Designing a nanobody against the UPF0235 protein B6U94_03665

A phenylalanine sits almost at the end of the target's chain, just past a leucine-bearing helix and close to an exposed strand edge. It marks the site studied here on B6U94_03665, a UPF0235 protein from Thermoprotei, whose sequence as shown may be one domain of the protein. The binder is a 120-residue nanobody. All structures and binding effects are computed rather than measured, so they may be mistaken.

Target sequence: MYKYPIEETRGGVILRISVRTEHVEEKLALEGDSFVFYTPEPPIKGRANAALIRFLHRLFGISTSKIDIIHGVRSKNKIVILRGVSPELITSKIKALFEG

Starting nanobody: QVQLQESGGGLVQAGGSLRLSCAASGRTSSIEVTAWFRQTPGKEREFVAAINHEVNLYLYADSVKGRLTISRGNAKNTVSLQMNVLKPDDTAVYYCAARTYDNRDSYSYWGQGTQVTVSS

Numbering runs sequentially along each chain, without an antibody scheme. At the start, the binder's CDR2 loop pairs its backbone with the target strand at Leu28 and Leu30, while CDR3 reaches toward that phenylalanine, target Phe98. Every swap is in the binder, and each round is compared with the reference, the best design so far.

1. What does Arg99Tyr do in CDR3? The swap is computed to be about neutral, and the reference stays. The arginine hydrogen-bonds to the backbone of target Ala96, Leu97 and Phe98 and rests against Phe98. Tyrosine instead lies against target Glu99 and Gly100 and bonds to the Gly100 backbone. One hold on the end of the target chain seems to replace another.

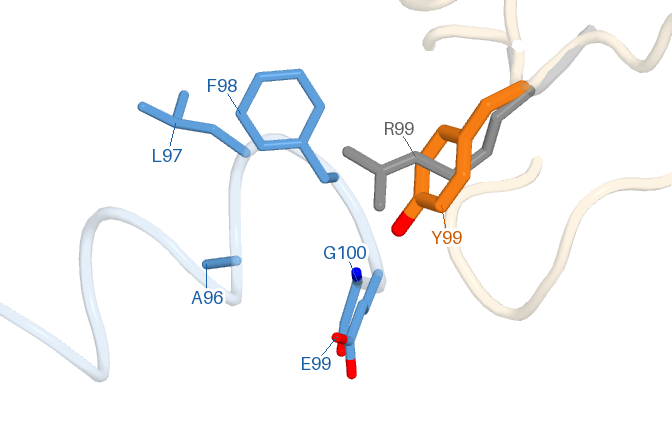
Arg99Tyr beside target residues Ala96 to Gly100, with the old side chain in gray, the new one in orange and the target's residues in blue. The close-ups each come from a single predicted structure, whose polar contacts are dashed; a bond that most other predictions lack is treated as absent in the text.

2. How does Tyr58Gly fare in CDR2? It is computed to be strongly unfavorable and is dropped. The tyrosine hydrogen-bonds to target Glu25 and lies over Lys27 and Ala29, while its backbone pairs with Leu28 and Leu30. The variant has no reliable bound pose. Glycine removes the side-chain contacts and adds flexibility, which probably undermines the strand pairing.

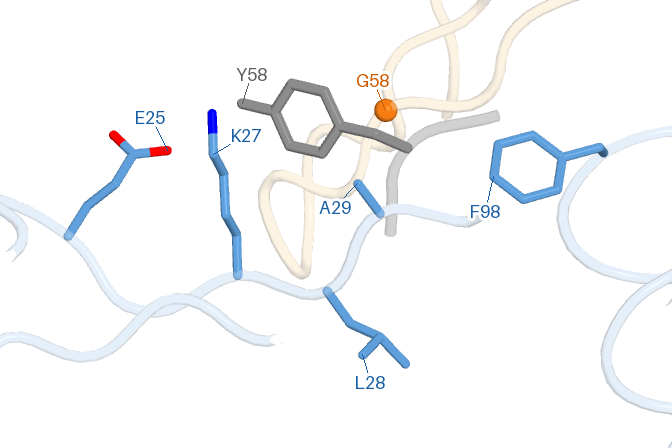
Tyr58Gly laid onto the earlier design's pose, near target Glu25, Lys27, Leu28 and Ala29.

3. What follows from Asn52Leu with Arg104Gln? The pair is computed to be very unfavorable, so neither is kept. Binder Asn52 in CDR2 hydrogen-bonds to the backbone of target Leu97 and touches Leu97 and Phe98, whereas Arg104 in CDR3 only grazes target Gly100. No dependable complex emerges. Leucine's side chain cannot hydrogen-bond, making it the likelier cause, though the swaps are not separated.

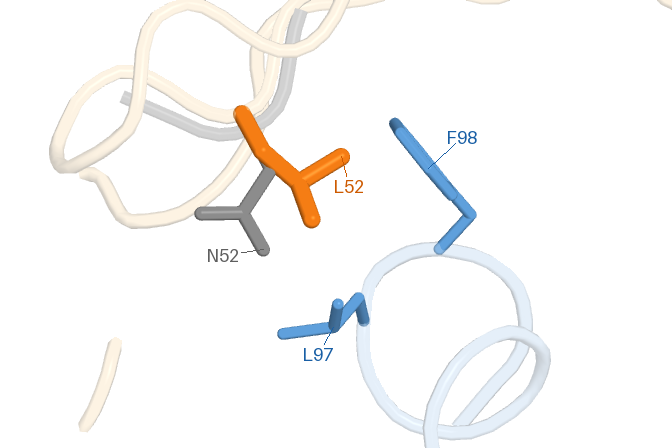
Asn52Leu placed on the earlier design's pose, beside target Leu97 and Phe98.

4. What about Val33Met in CDR1? This change is computed to be highly unfavorable and is discarded. The valine only brushes target Leu97 and Phe98, yet with methionine the binder's placement becomes uncertain. Such light contacts do not explain the result; the longer side chain may crowd the interface or neighboring loops.

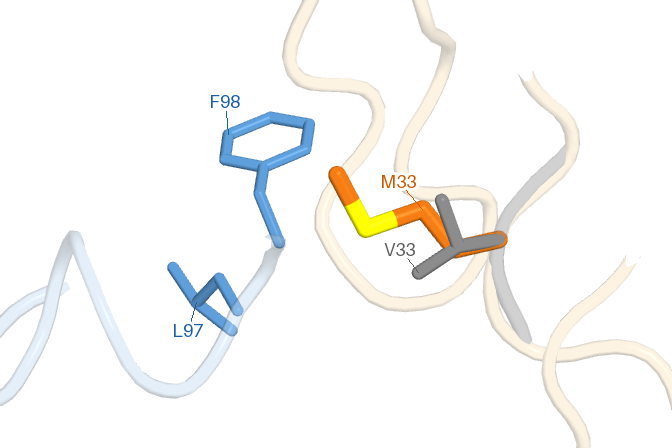
Val33Met overlaid on the earlier design's pose, with target Leu97 and Phe98.

5. How do Asn52Ile and Tyr58Trp perform together? They are computed to be strongly unfavorable, leaving the reference unchanged. No convincing pose is found. Isoleucine cannot make asparagine's bond to the target Leu97 backbone, and tryptophan brings a bulkier ring without the hydroxyl suited to target Glu25. Either or both could be responsible.

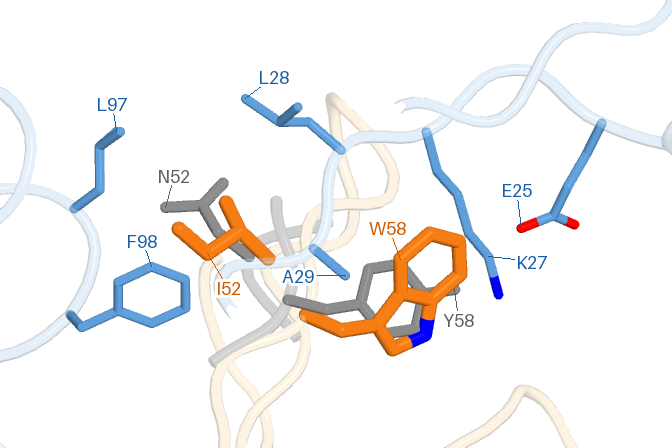
Asn52Ile and Tyr58Trp laid onto the earlier design's pose, with target Glu25, Lys27, Ala29, Leu97 and Phe98.

6. What happens with Leu57Gln in CDR2? The outcome is computed to be very unfavorable, and leucine stays. It sits against target Leu28 and Phe98, both hydrophobic, while the glutamine variant has no trustworthy pose. Burying a polar amide among such residues would cost its bonds to water with little in return.

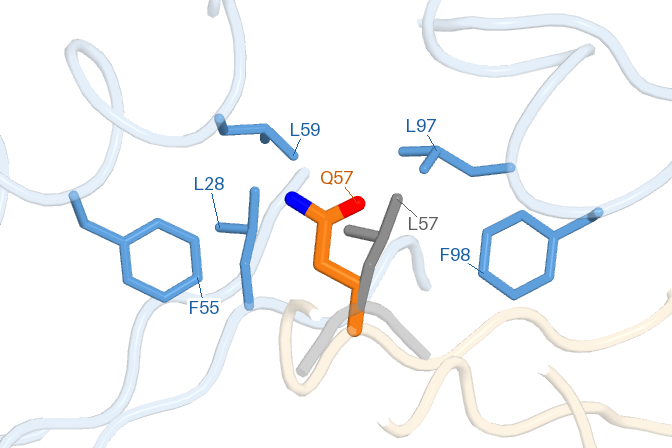
Leu57Gln placed on the earlier design's pose, among target Leu28, Phe55, Leu59, Leu97 and Phe98.

7. And Leu57Phe, at the same position? It is computed to be strongly favorable and becomes the reference. Where leucine reaches target Leu28 and Phe98, the ring also meets Ala29, Leu30, Leu59, Ile94 and Leu97. It appears to fill a hydrophobic pocket between the target's strand and helices. That seems to outweigh what is lost elsewhere: binder Arg99 lets go of target Phe98, and binder Lys65 of target Gly32.

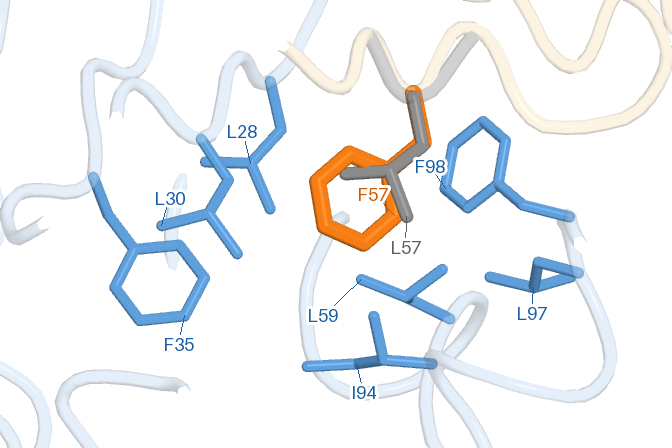
Leu57Phe among target Leu28, Leu30, Phe35, Leu59, Ile94, Leu97 and Phe98.

8. What comes of Phe57Gly with Tyr58Gln? Together they are computed to be highly unfavorable and are set aside. The variant cannot be positioned with confidence. Glycine would empty the pocket, and glutamine removes the ring lying over target Lys27 and Ala29. Both losses plausibly matter, but their shares are unknown.

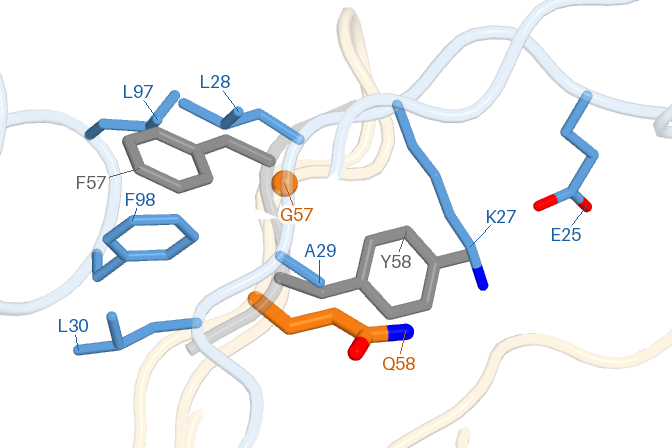
Phe57Gly and Tyr58Gln with target Lys27, Leu28, Ala29, Leu30, Leu97 and Phe98.

9. How does the design respond to Asn52Arg and Phe57Tyr? The combination is computed to be very unfavorable, and the reference holds. No reliable pose results. Tyrosine would put a hydroxyl into the nonpolar pocket, while arginine is much longer than the asparagine that bonds to the target Leu97 backbone. Neither is tested alone.

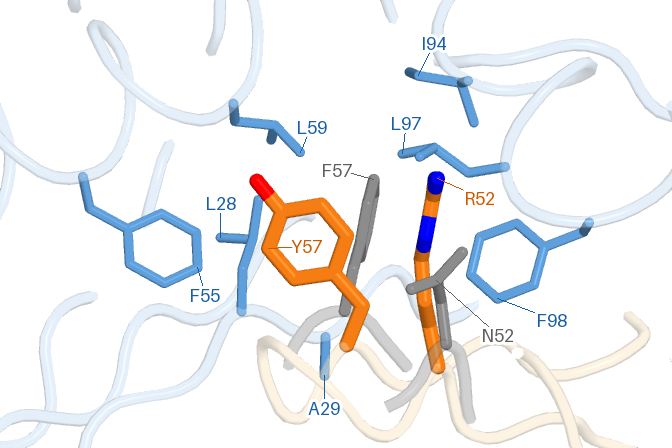
Asn52Arg and Phe57Tyr overlaid on the earlier design's pose, with target Leu28, Leu59, Ile94, Leu97 and Phe98.

10. What is the effect of Asn52Thr with Tyr107Ile? It is computed to be strongly unfavorable, so both are dropped. Binder Asn52 and Tyr107, the latter in CDR3, hydrogen-bond to the backbone of target Leu97 and Phe98, respectively. The variant's pose is uncertain. Threonine is polar but may be too short, and isoleucine has no side-chain donor, so both bonds could be lost.

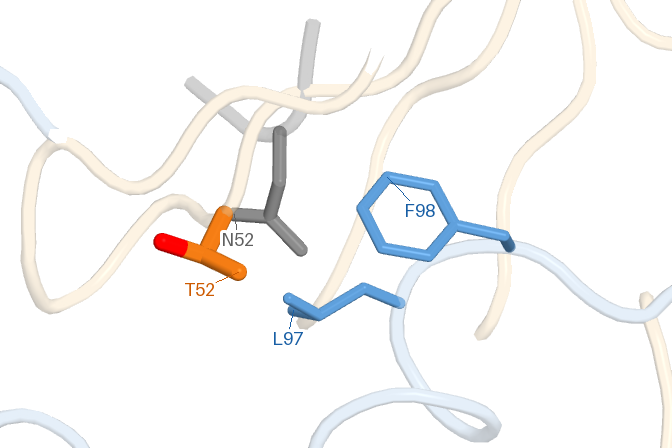
Asn52Thr beside target Leu97 and Phe98.

11. Where do Val55Phe and Asp105Asn lead? This pair is computed to be favorable and forms the new reference. In CDR2, binder Phe55 keeps valine's contacts with target Leu59 and Leu97 and adds Arg58. Binder residue 105 merely shifts from grazing target Glu99 to grazing Gly100. Elsewhere, binder Phe57 gains target Phe35, and binder Arg99 bonds to the target Glu99 backbone. The larger ring is a plausible cause, but removing a negative charge near Glu99 could also help.

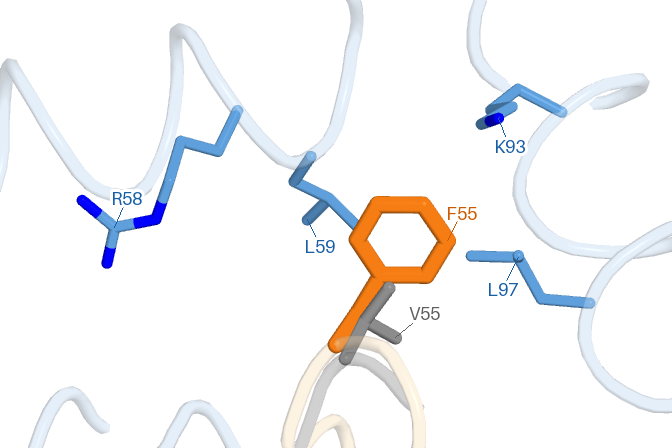
Val55Phe near target Arg58, Leu59, Lys93 and Leu97.

12. What does Phe57Leu do in this setting? The reversal is computed to be very unfavorable, and phenylalanine remains. Leucine still touches target Leu28, Leu59 and Phe98 but gives up Leu30, Phe35, Ile94 and Leu97. Binder Arg99 regains target Phe98, while binder Lys65 loses target Glu31. As round 7 suggests, hydrophobicity without enough size seems to leave the pocket underfilled.

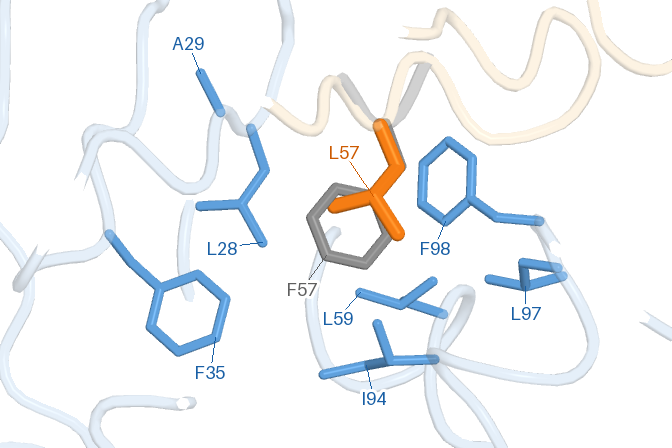
Phe57Leu among target Leu28, Phe35, Leu59, Ile94, Leu97 and Phe98.

13. How about Phe55Val and Phe57Leu together? Restoring both starting residues is computed to be highly unfavorable and is not adopted. Valine loses target Arg58, and leucine retains only target Leu28 and Phe98, although binder Arg99 again touches Phe98. Phe57Leu alone already carries a large predicted penalty, so this round says little about valine.

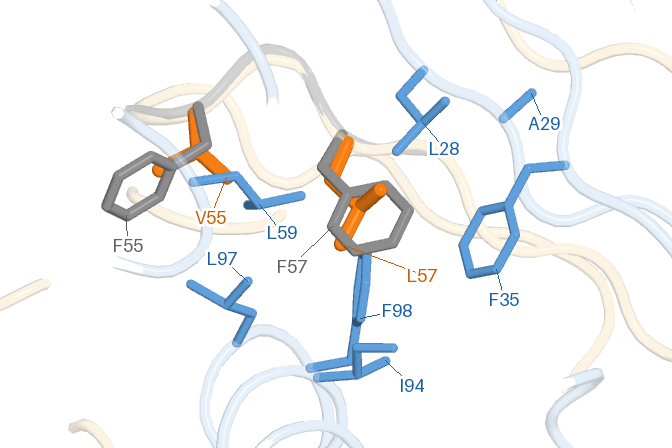
Phe55Val and Phe57Leu with target Leu28, Phe35, Leu59, Ile94, Leu97 and Phe98.

14. What does Phe55Leu do on its own? It is computed to be strongly unfavorable, so the reference stays. Leucine keeps target Leu59 and Leu97 but misses Arg58, and binder Phe57 loses target Phe35. This isolates position 55: its ring seems to offer a broad face to the arginine and may help seat Phe57 in the pocket.

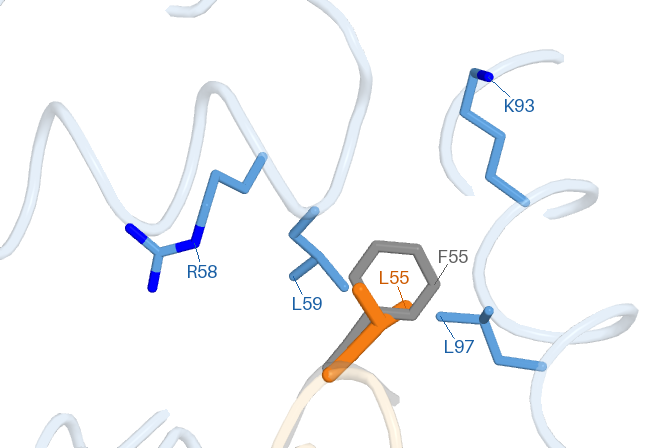
Phe55Leu near target Arg58, Leu59, Lys93 and Leu97.

15. What results from Leu59Val with Asn105Thr? The two are computed to be favorable and are carried forward. Binder Val59 in CDR2 touches target Leu30 and Phe98 as leucine does, and Thr105 still only skims target Gly100. The changes lie elsewhere. In the binder's framework, Phe47 meets target Phe98, Tyr60 forms a backbone bond with target Gly32, and Asp62 touches Gly32. Meanwhile binder Ala50, Asn52 and Phe57 ease off Phe98. The smaller, strand-favoring valine may let the pairing extend, but neither swap can be credited alone.

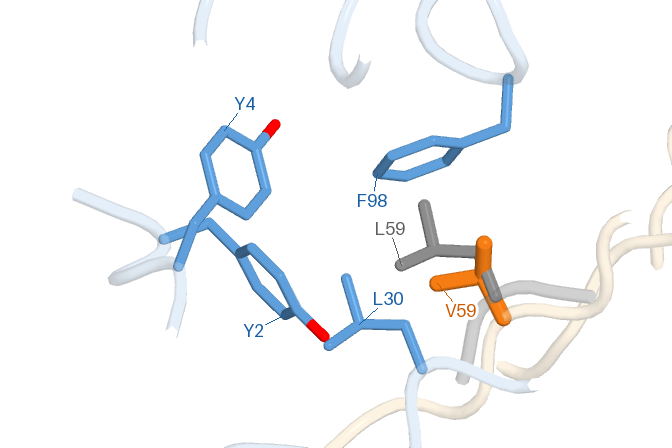
Leu59Val near target Tyr2, Tyr4, Leu30 and Phe98.

16. How do Phe55Met and Arg104Lys fare? They are computed to be very unfavorable, and neither is retained. Methionine holds target Leu59 and Leu97 but loses Arg58. Lysine just brushes target Glu99 and Gly100, where the arginine has no consistent contact. The resemblance to round 14 points to the missing ring, without ruling out the lysine.

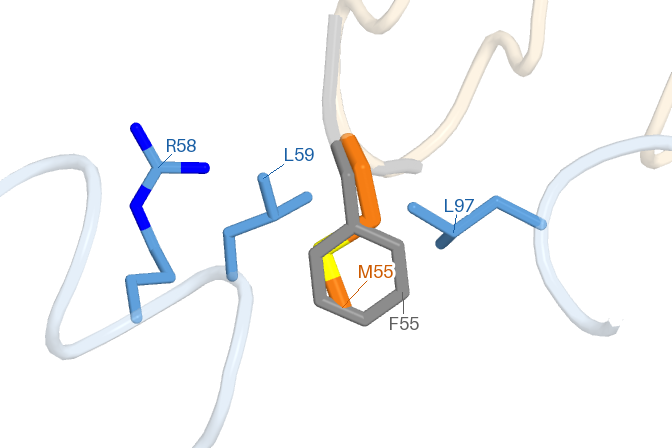
Phe55Met beside target Arg58, Leu59 and Leu97.

17. What happens when Phe55Arg accompanies Phe57Ile? The result is computed to be highly unfavorable, and the reference is unchanged. No credible pose remains. Arginine would bring a positive charge close to target Arg58, and isoleucine probably cannot span the pocket from target Leu28 to Phe35 as the ring does. Either could account for the outcome.

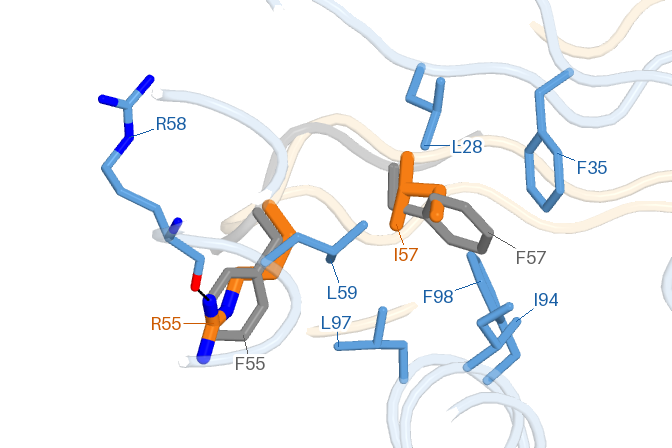
Phe55Arg and Phe57Ile with target Leu28, Phe35, Arg58, Leu59, Leu97 and Phe98.

18. What do Tyr58Leu and Tyr107Arg bring? This pairing is computed to be strongly unfavorable and is left behind. Leucine preserves the backbone pairing and the contacts with target Lys27 and Ala29, but loses the bond to Glu25. Arginine makes no lasting contact, giving up the bond to the target Phe98 backbone and the contact with Gly100. The framework contacts gained in round 15 also vanish as binder Ala50, Asn52 and Phe57 return to Phe98. Either tyrosine may help hold the binder's position.

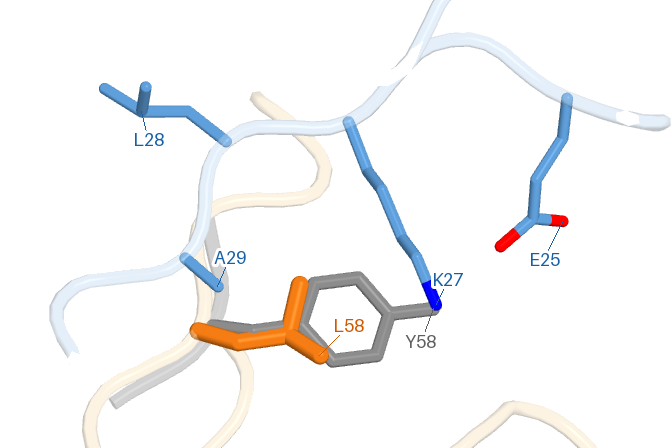
Tyr58Leu with target Glu25, Lys27, Leu28 and Ala29.

19. How do Ala50Val and Asn56Phe work out in CDR2? Their joint effect is computed to be very unfavorable, so the reference stands. Binder Ala50 only grazes target Phe98, while Asn56 hydrogen-bonds to the target Glu26 backbone, touches Lys27 and pairs with Leu28. The variant has no dependable pose. Phenylalanine cannot make the side-chain bond, and valine may crowd Phe98, but the two effects are not separated.

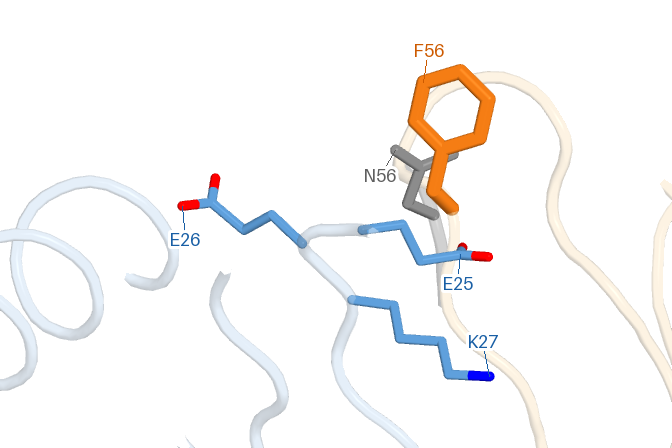
Asn56Phe laid onto the earlier design's pose, beside target Glu25, Glu26 and Lys27.

The best design overall comes from round 15 and differs from the start by Val55Phe, Leu57Phe, Leu59Val and Asp105Thr. It is computed to be far more favorable than the starting nanobody, with a confidently predicted interface.

Final nanobody: QVQLQESGGGLVQAGGSLRLSCAASGRTSSIEVTAWFRQTPGKEREFVAAINHEFNFYVYADSVKGRLTISRGNAKNTVSLQMNVLKPDDTAVYYCAARTYDNRTSYSYWGQGTQVTVSS

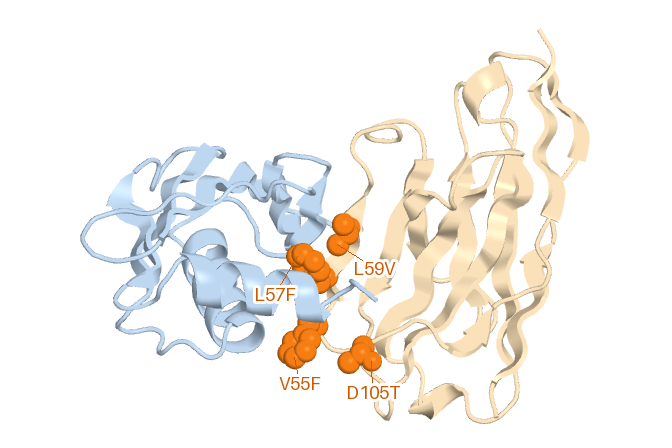
The whole final complex, with the target in pale blue, the binder in pale orange and the side chains that differ from the start as orange spheres.

What does this target want from a binder? The predictions favor a CDR2 that pairs with the target strand and carries two phenylalanines. Binder Phe57 fills the pocket of target Leu28, Leu30, Phe35, Leu59 and Leu97, and binder Phe55 covers target Arg58, Leu59 and Leu97. Along the strand, they favor Tyr58 and a backbone pairing that runs from binder Asn56 to Tyr60, with Lys65 forming a salt bridge to target Asp33. Binder Val59 and Thr105 are supported only as a pair.

The predictions also favor keeping the binder's side-chain bonds to the target backbone: Asn52 to Leu97, Asn56 to Glu26 and Tyr107 to Phe98, though these residues are changed only alongside others. Binder position 99 accepts arginine or tyrosine in the starting design. The changes to avoid, by these predictions, are a smaller or polar residue at binder position 57, leucine in place of the ring at 55, glycine at 58 and methionine at 33.